# Fitting a minibinder to a Helicobacter methyltransferase

Our target is a putative sugar O-methyltransferase from Helicobacter, possibly just one domain: MSPSTLRYIKVLSDLILYFGNLDNLRICEVGVGYGGQARIINSIFTPHSYDFVDLNAVLLLAQKYLSNYTDIKATLNFLTLENIALKEYDLFISNYAFSELHRDIQDIYTKYLVTHAHNGYITYNNISPKSLRSYKLEEYSTQFHKDIHILEEIPNTHIDNKILIWNNQ

We start from this 77-residue minibinder: QKKKMNDEEFNKKLDKLFDILLKIYKEYGDEFDDDFFDMFIMLLERLLKMRGGKSSKHYEKLLKEFKKAKEEKKKKK

In silico complex, binder last:
Amino acid sequence: MSPSTLRYIKVLSDLILYFGNLDNLRICEVGVGYGGQARIINSIFTPHSYDFVDLNAVLLLAQKYLSNYTDIKATLNFLTLENIALKEYDLFISNYAFSELHRDIQDIYTKYLVTHAHNGYITYNNISPKSLRSYKLEEYSTQFHKDIHILEEIPNTHIDNKILIWNNQ
Amino acid sequence: QKKKMNDEEFNKKLDKLFDILLKIYKEYGDEFDDDFFDMFIMLLERLLKMRGGKSSKHYEKLLKEFKKAKEEKKKKK
Repeated sequence: MSPSTLRYIKVLSDLILYFGNLDNLRICEVGVGYGGQARIINSIFTPHSYDFVDLNAVLLLAQKYLSNYTDIKATLNFLTLENIALKEYDLFISNYAFSELHRDIQDIYTKYLVTHAHNGYITYNNISPKSLRSYKLEEYSTQFHKDIHILEEIPNTHIDNKILIWNNQ
Repeated sequence: QKKKMNDEEFNKKLDKLFDILLKIYKEYGDEFDDDFFDMFIMLLERLLKMRGGKSSKHYEKLLKEFKKAKEEKKKKK
């Protein structure tokens, strides 16, 4: 257990606050790191499925890490950009990852993942290089075709960070 | 699909989260900077609030002790 676990619990507390019961949900996470967020969610709730979307090397690390936990009951799927398909999700999650992606990748994830996700939670940061043309904060509602609620990150790790939420869409 | 849990099931999940927070504090609490300590206390408060009026007196007492410890640390600056 590490100090970074506190941040995963903070995100989970937000997910409970905005979305309630996470049991039986089809969850998709973009930018999964070693799988710490997934471990915390699955230690408390039992989603129907949990789809991990990242680069192959990151997914291999997350698979290895999560294999140490026998209490995860959800069906786990590990997907690269080449393997994603149009699929319905109950909850889309991305923390400091989606907002940093090249616009072309954001467009693909929007088409295949976000459009079909009924609820969502994105921790947005404003640090991507200009050359990546990542979505600006104000573009998210139009790019996602969703009513996006923009909230302050609490506690705030950087003044420009925001939480992006959508419900039942 | 949202909020289908009964209060007893929901409170058990919150208590499990609370105990995980306490375990993190036991292992790493001496290493917390001010921001981490503030986040830790905020999370305890949030979980107790979500639990409603049937919060454990034990958890409420612990929260008071952590808030006192924060204020004492603040005065030593």

The site centers on the target's N-terminal helix, where hydrophobic Leu6, Ile9 and Ile16 sit among polar Lys10, Ser13 and Asp14. Around it lie target Asn21, Ile44 and Pro155. The binder covers this surface with an N-terminal loop and two helices.

Every structure and binding effect here is inferred by computation, not observed. We compare each mutant with the baseline, the best design so far.

## 1. K2I, K3A, L43V

Binder Lys2 and Lys3 only graze the target, while Leu43 rests on target Leu6, Ile9 and Lys10. Here's what K2I, K3A and L43V do: they leave predicted affinity about unchanged, so we keep the baseline.

Ile2 reaches target Phe19, Asn21 and Leu25, and Ala3's backbone hydrogen-bonds to Asn21, but the shorter Val43 retains only Lys10. Gains and losses may cancel.

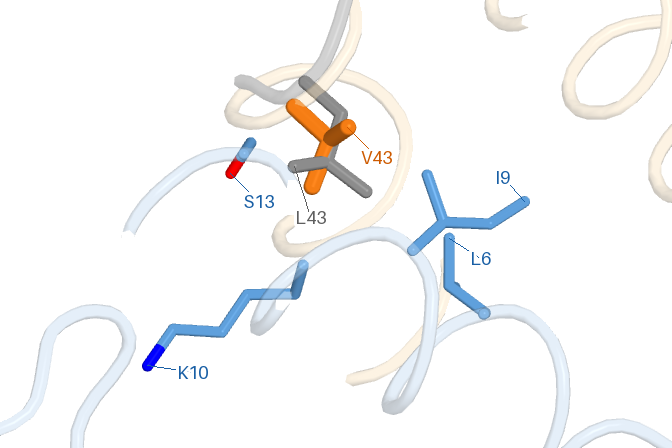
L43V near target Leu6, Ile9 and Lys10, with the old side chain gray, the new one orange and target residues blue. Each close-up shows one of several predicted models, with close polar atoms joined by dashes; the text goes by what most predictions agree on, which may be fewer bonds.

## 2. K16Y, R46S, M50Y

Binder Lys16 hydrogen-bonds to target Ser43's backbone, Arg46 engages target Ser13 and Asp14, and Met50 covers target Ile16 and Leu17. For K16Y, R46S and M50Y, we'd expect far weaker binding.

No reliable pose emerges. Losing two positively charged anchors could explain it, but we can't apportion blame.

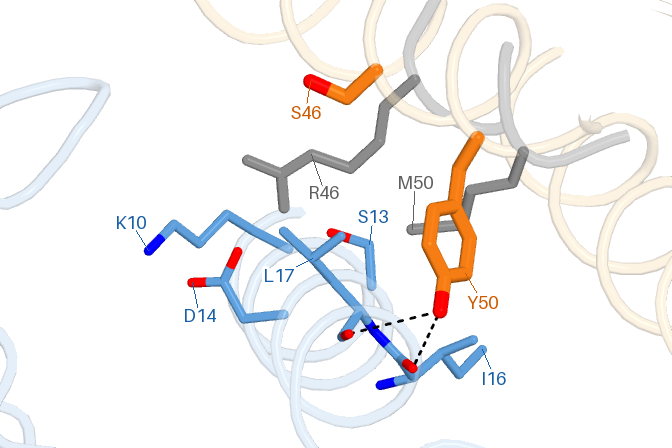
M50Y and R46S beside target Ser13, Asp14, Ile16 and Leu17.

## 3. Q1E, M39K, F40Y

Consider Q1E, M39K and F40Y. Binder Gln1 is peripheral, Met39 lies against target Leu6, Arg7 and Pro155, and Phe40 touches Leu6. Predicted binding worsens sharply.

Tyr40 keeps its contact. Lys39 hydrogen-bonds to target Asn156's backbone but abandons Leu6 and Arg7. A positive charge plausibly suits this spot poorly, with target Arg7 and Lys10 nearby.

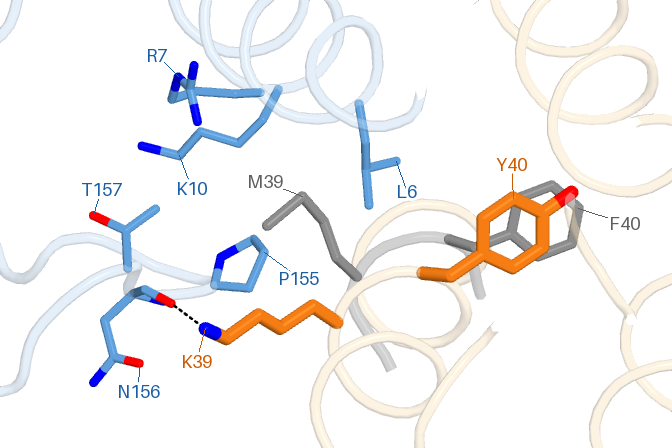
M39K and F40Y near target Leu6, Arg7, Pro155 and Asn156.

## 4. K2T, L17Y, Y28L, F40L

Now take K2T, L17Y, Y28L and F40L. Besides Lys2 and Phe40, these replace binder Leu17, nestled against target Ile9, Leu12 and Ile44, and Tyr28, which spans target Met1 through Pro3. There is reason to expect weaker binding.

Tyr17 adds a hydrogen bond to target Ile9's backbone, but Leu28 reaches only Met1, and Leu40 loses steady contact. Thinner coverage of the target's N-terminus may outweigh the gain.

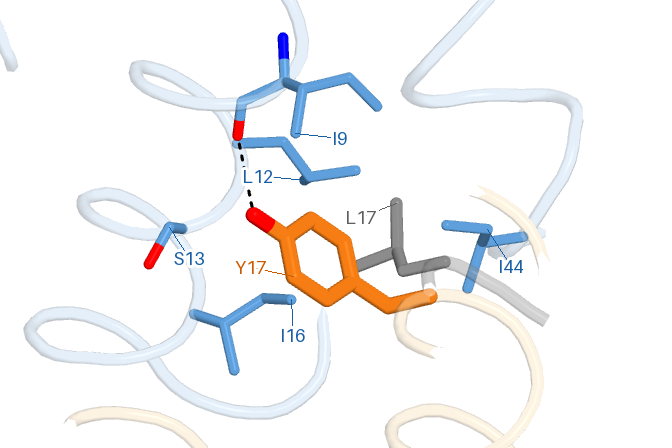
L17Y among target Ile9, Leu12, Ser13 and Ile44.

## 5. Q1M, F10Y, R46S

We evaluate Q1M, F10Y and R46S, replacing the binder's peripheral Gln1, Phe10 on target Ile16, and Arg46 at target Ser13 and Asp14. This mutant is predicted to bind more weakly.

Its new Met1 makes a backbone hydrogen bond to target Asn168, and Tyr10 stays on Ile16. Ser46 holds nothing steadily, making the missing salt bridge our likeliest explanation.

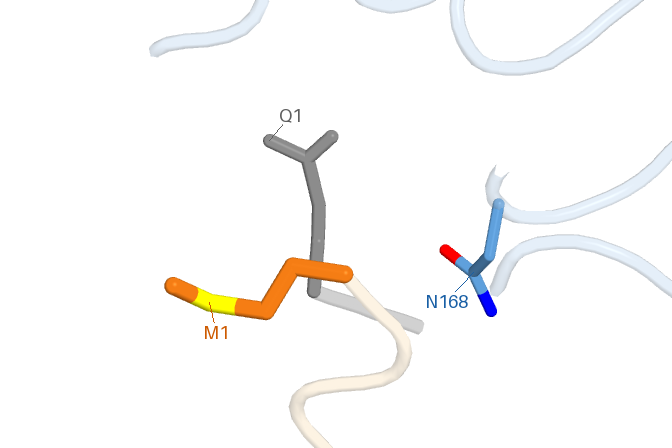
Q1M near target Asn168, with the old binder laid onto the new pose.

## 6. K16Q, L21K, F40L

Binder Lys16 meets target Ser43 and Ile44, Leu21 touches Ile9, and Phe40 touches Leu6. Against the baseline, K16Q, L21K and F40L are predicted to make a far poorer binder.

We get no trustworthy pose. Putting lysine against a hydrophobic patch is one plausible cost among several.

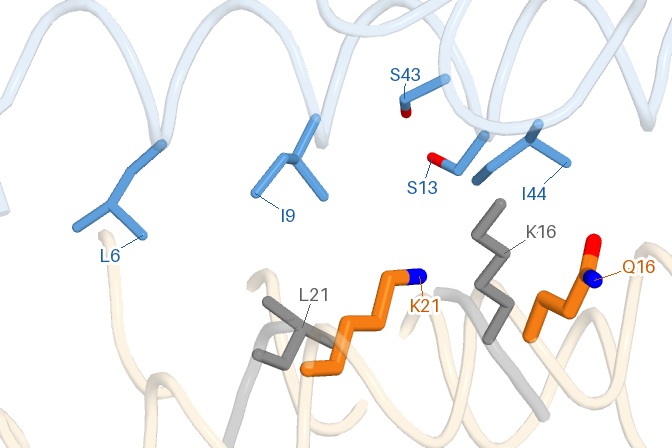
L21K and K16Q near target Ile9, Ser43 and Ile44.

## 7. K4F, K13M, L21I, M42P

Binder Lys13 forms a salt bridge with target Asp23 and hydrogen-bonds to Ile44's backbone. Leu21 touches target Ile9, while Lys4 and Met42 are marginal. What do K4F, K13M, L21I and M42P do? They greatly lower predicted affinity.

Again, the pose is unresolved. Methionine cannot replace lysine's polar bonds, and proline may disrupt the second helix.

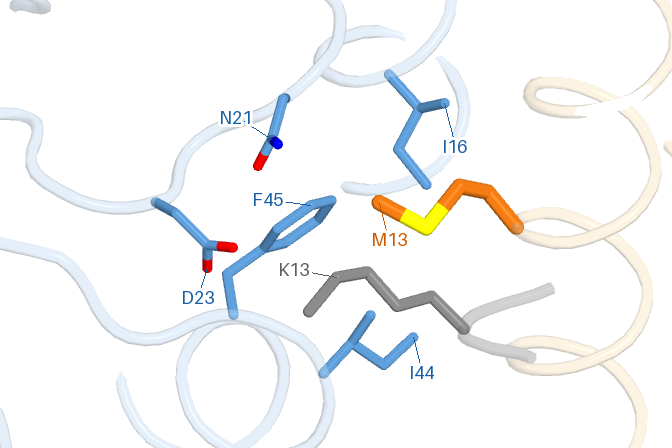
K13M beside target Asp23, Ile44 and Phe45.

## 8. K23E, F36Q, F40Y

Binder Lys23 has no steady target partner, Phe36 touches target Pro3 and Leu6, and Phe40 shares Leu6. For K23E, F36Q and F40Y, we'd expect stronger binding. This becomes our baseline.

Gln36 keeps Leu6 and binder Phe32 joins it, while Glu23 and Tyr40 have no steady target contact. The contacts don't readily explain the improvement.

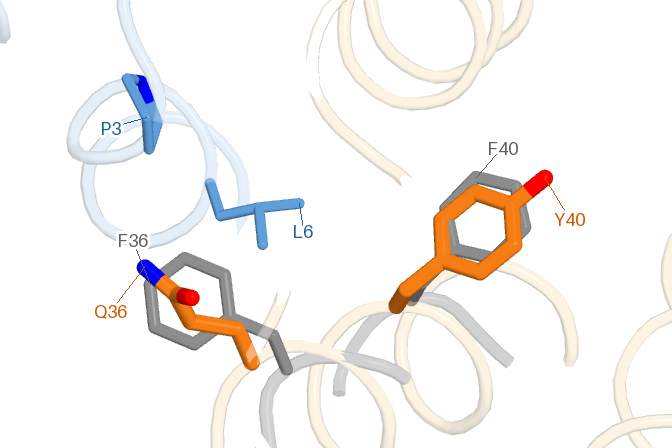
F36Q and F40Y near target Pro3 and Leu6.

## 9. L17F, M42I, L43F

Consider L17F, M42I and L43F. Binder Leu17 sits against target Ile9, Leu12 and Ile44, Met42 skims Pro155, and Leu43 now touches Ile9 and Lys10. Predicted binding worsens.

Both phenylalanines reach additional target residues, but the pose shifts, and binder Leu21 loses target Ile9. The rings may be too bulky for the center of this interface.

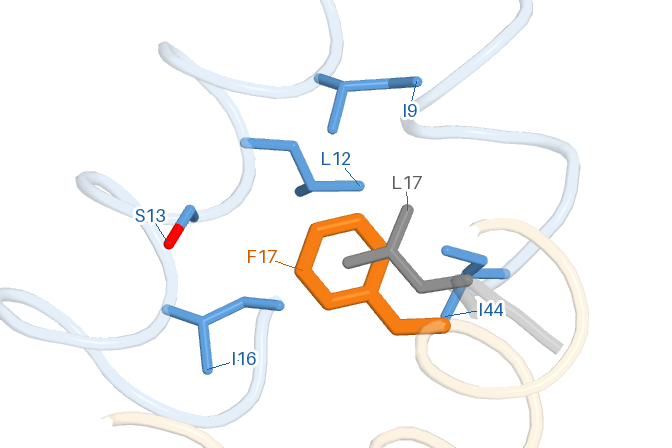
L17F among target Ile9, Leu12, Ser13, Ile16 and Ile44.

## 10. K2I, K3A, M42F, L43V

Binder Lys2, Lys3 and Met42 only brush the target, and Leu43 touches target Ile9 and Lys10. With K2I, K3A, M42F and L43V, there is reason to expect stronger binding. We carry all four forward.

Ile2, Ala3 and Val43 repeat their contacts from the first mutant, while Phe42 lies against target Lys10, Ile154 and Pro155, a good surface for a ring. The other three changes were neutral together earlier, which points toward Phe42, although the baseline differed then.

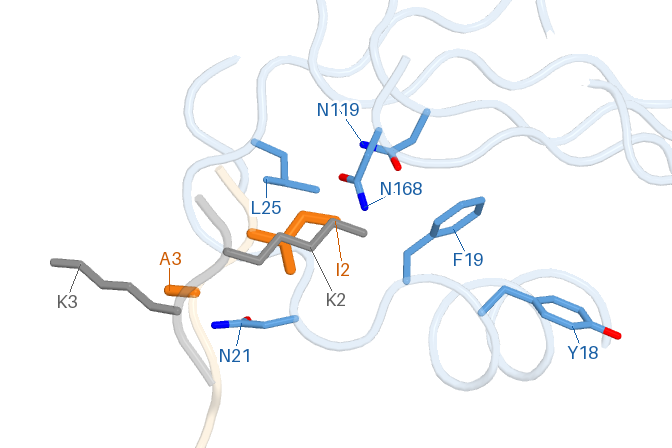
K2I and K3A near target Phe19, Asn21 and Leu25.

## 11. A3L, F32M, M50F

We evaluate A3L, F32M and M50F. Binder Ala3 bonds through its backbone to target Asn21, Phe32 touches Leu6, and Met50 covers Ile16 and Leu17. This mutant is predicted to bind more weakly.

Leu3 preserves the bond and Phe50 adds target Ser13, but Met32 nearly lets go of Leu6. Binder Leu14 also loses target Ile16, perhaps because the new ring disturbs nearby packing.

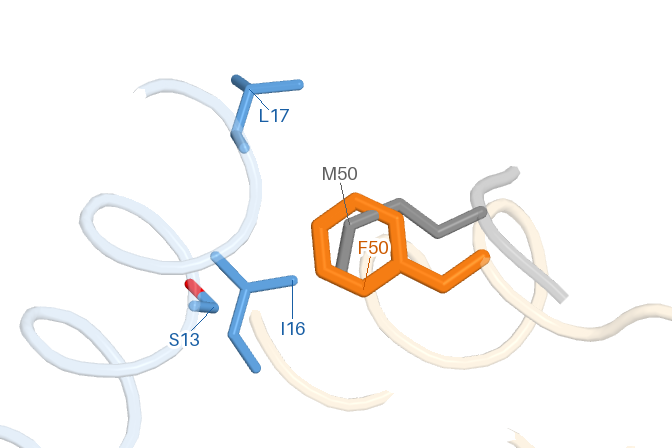
M50F against target Ser13, Ile16 and Leu17.

## 12. F10M, L14P, K16E

Binder Phe10 and Leu14 share target Ile16, and Lys16 bonds to target Ser43's backbone. F10M, L14P and K16E are predicted to leave us a much poorer binder.

Met10 hardly reaches Ile16, Pro14 loses it, and Glu16 cannot donate lysine's hydrogen bond. Binder Lys13's salt bridge also disappears, possibly because proline distorts the first helix.

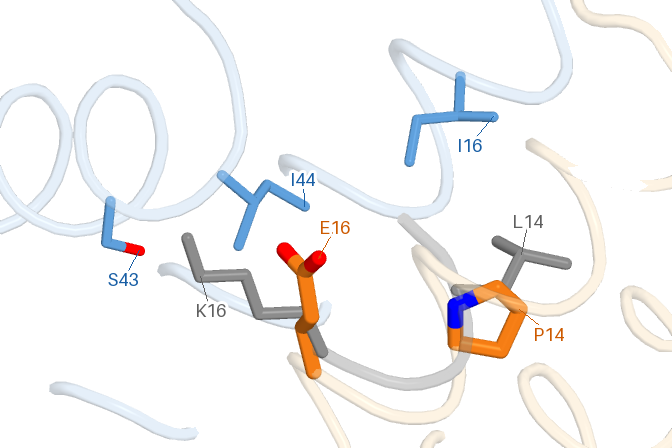
K16E and L14P near target Ile16, Ser43 and Ile44.

## 13. K4N, E23K, F32L, M50W

Binder Lys4 and Glu23 are marginal, Phe32 touches target Leu6, and Met50 covers Ile16 and Leu17. Here's what K4N, E23K, F32L and M50W do: they lower predicted affinity.

Asn4 gains a backbone hydrogen bond to target Asn21, Leu32 moves to Pro3, and Trp50 adds Ser13. Meanwhile, binder Ile2 leaves its patch around target Phe19. That departure, or the loss at Leu6, may be the cost.

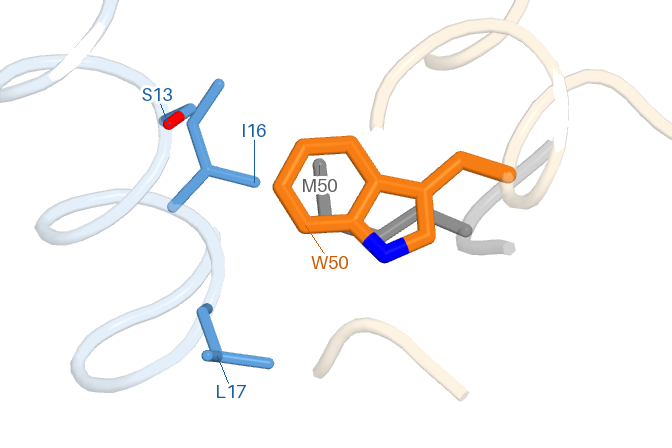
M50W against target Ser13, Ile16 and Leu17.

## 14. I2F, K16Y, Y28I, V43Y

Binder Ile2 occupies the target's Phe19 patch, Lys16 bonds to Ser43, Tyr28 spans Met1 through Pro3, and Val43 touches Lys10. For I2F, K16Y, Y28I and V43Y, we'd expect far weaker binding.

Phe2 and Tyr43 find new partners, but Tyr16 loses the hydrogen bond and Ile28 only skims the target. Binder Leu17 also loses target Ile9, suggesting that the added bulk compromises the central fit.

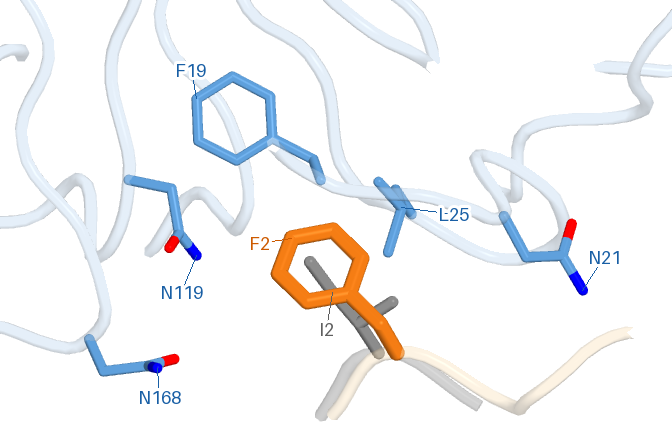
I2F near target Phe19, Leu25 and Asn119.

## 15. K12D, Y28F, M39L

Consider K12D, Y28F and M39L. Binder Lys12 has no steady target partner, Tyr28 covers target Met1 through Pro3 and bonds to Met1's backbone, and Met39 touches Leu6, Arg7, Lys10 and Pro155. Predicted binding stays about level, and the baseline stands.

Phe28 and Leu39 preserve the packing. The tyrosine's hydrogen bond goes, suggesting that its ring matters more.

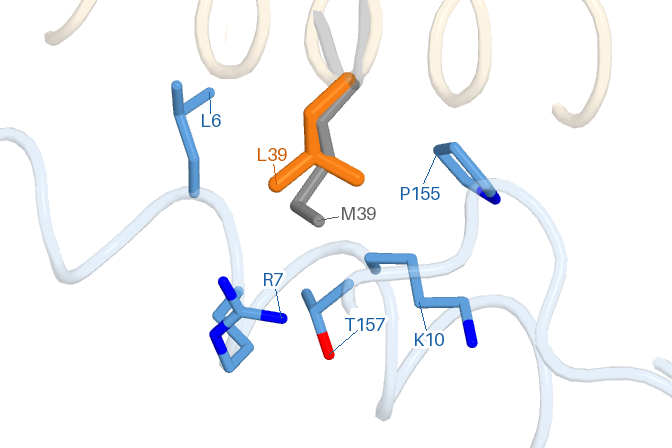
M39L among target Leu6, Arg7, Lys10 and Pro155.

## What this target wants

Our best design is mutant 10, carrying K2I, K3A, K23E, F36Q, F40Y, M42F and L43V: QIAKMNDEEFNKKLDKLFDILLEIYKEYGDEFDDDQFDMYIFVLERLLKMRGGKSSKHYEKLLKEFKKAKEEKKKKK

It has a confidently modelled interface and is predicted to bind far better than the start.

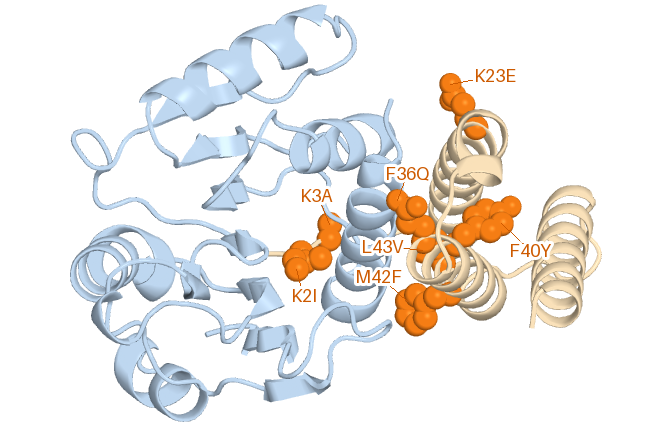
The final complex, target pale blue and binder pale orange, with side chains that differ from the start as orange spheres.

Because changes came in groups, individual preferences remain inferences. The predictions favor a hydrophobic center, with binder Leu17 and Leu21 against target Ile9, and Phe10, Leu14 and Met50 around target Ile16. They also favor positively charged anchors: binder Lys13 for target Asp23, Lys16 for Ser43's backbone, and Arg46 for Ser13 and Asp14.

At the edges, they favor rings at binder positions 28, 32 and 42, covering the target's N-terminus, Leu6 and Pro155 respectively. Methionine or leucine suits position 39, and isoleucine at position 2 fits the target's Phe19 patch.

They argue against prolines within the helices, lysine at binder positions 21 or 39, and rings at 17, 43 or 50. Those rings touch more of the target, yet every mutant containing one is predicted to bind more weakly.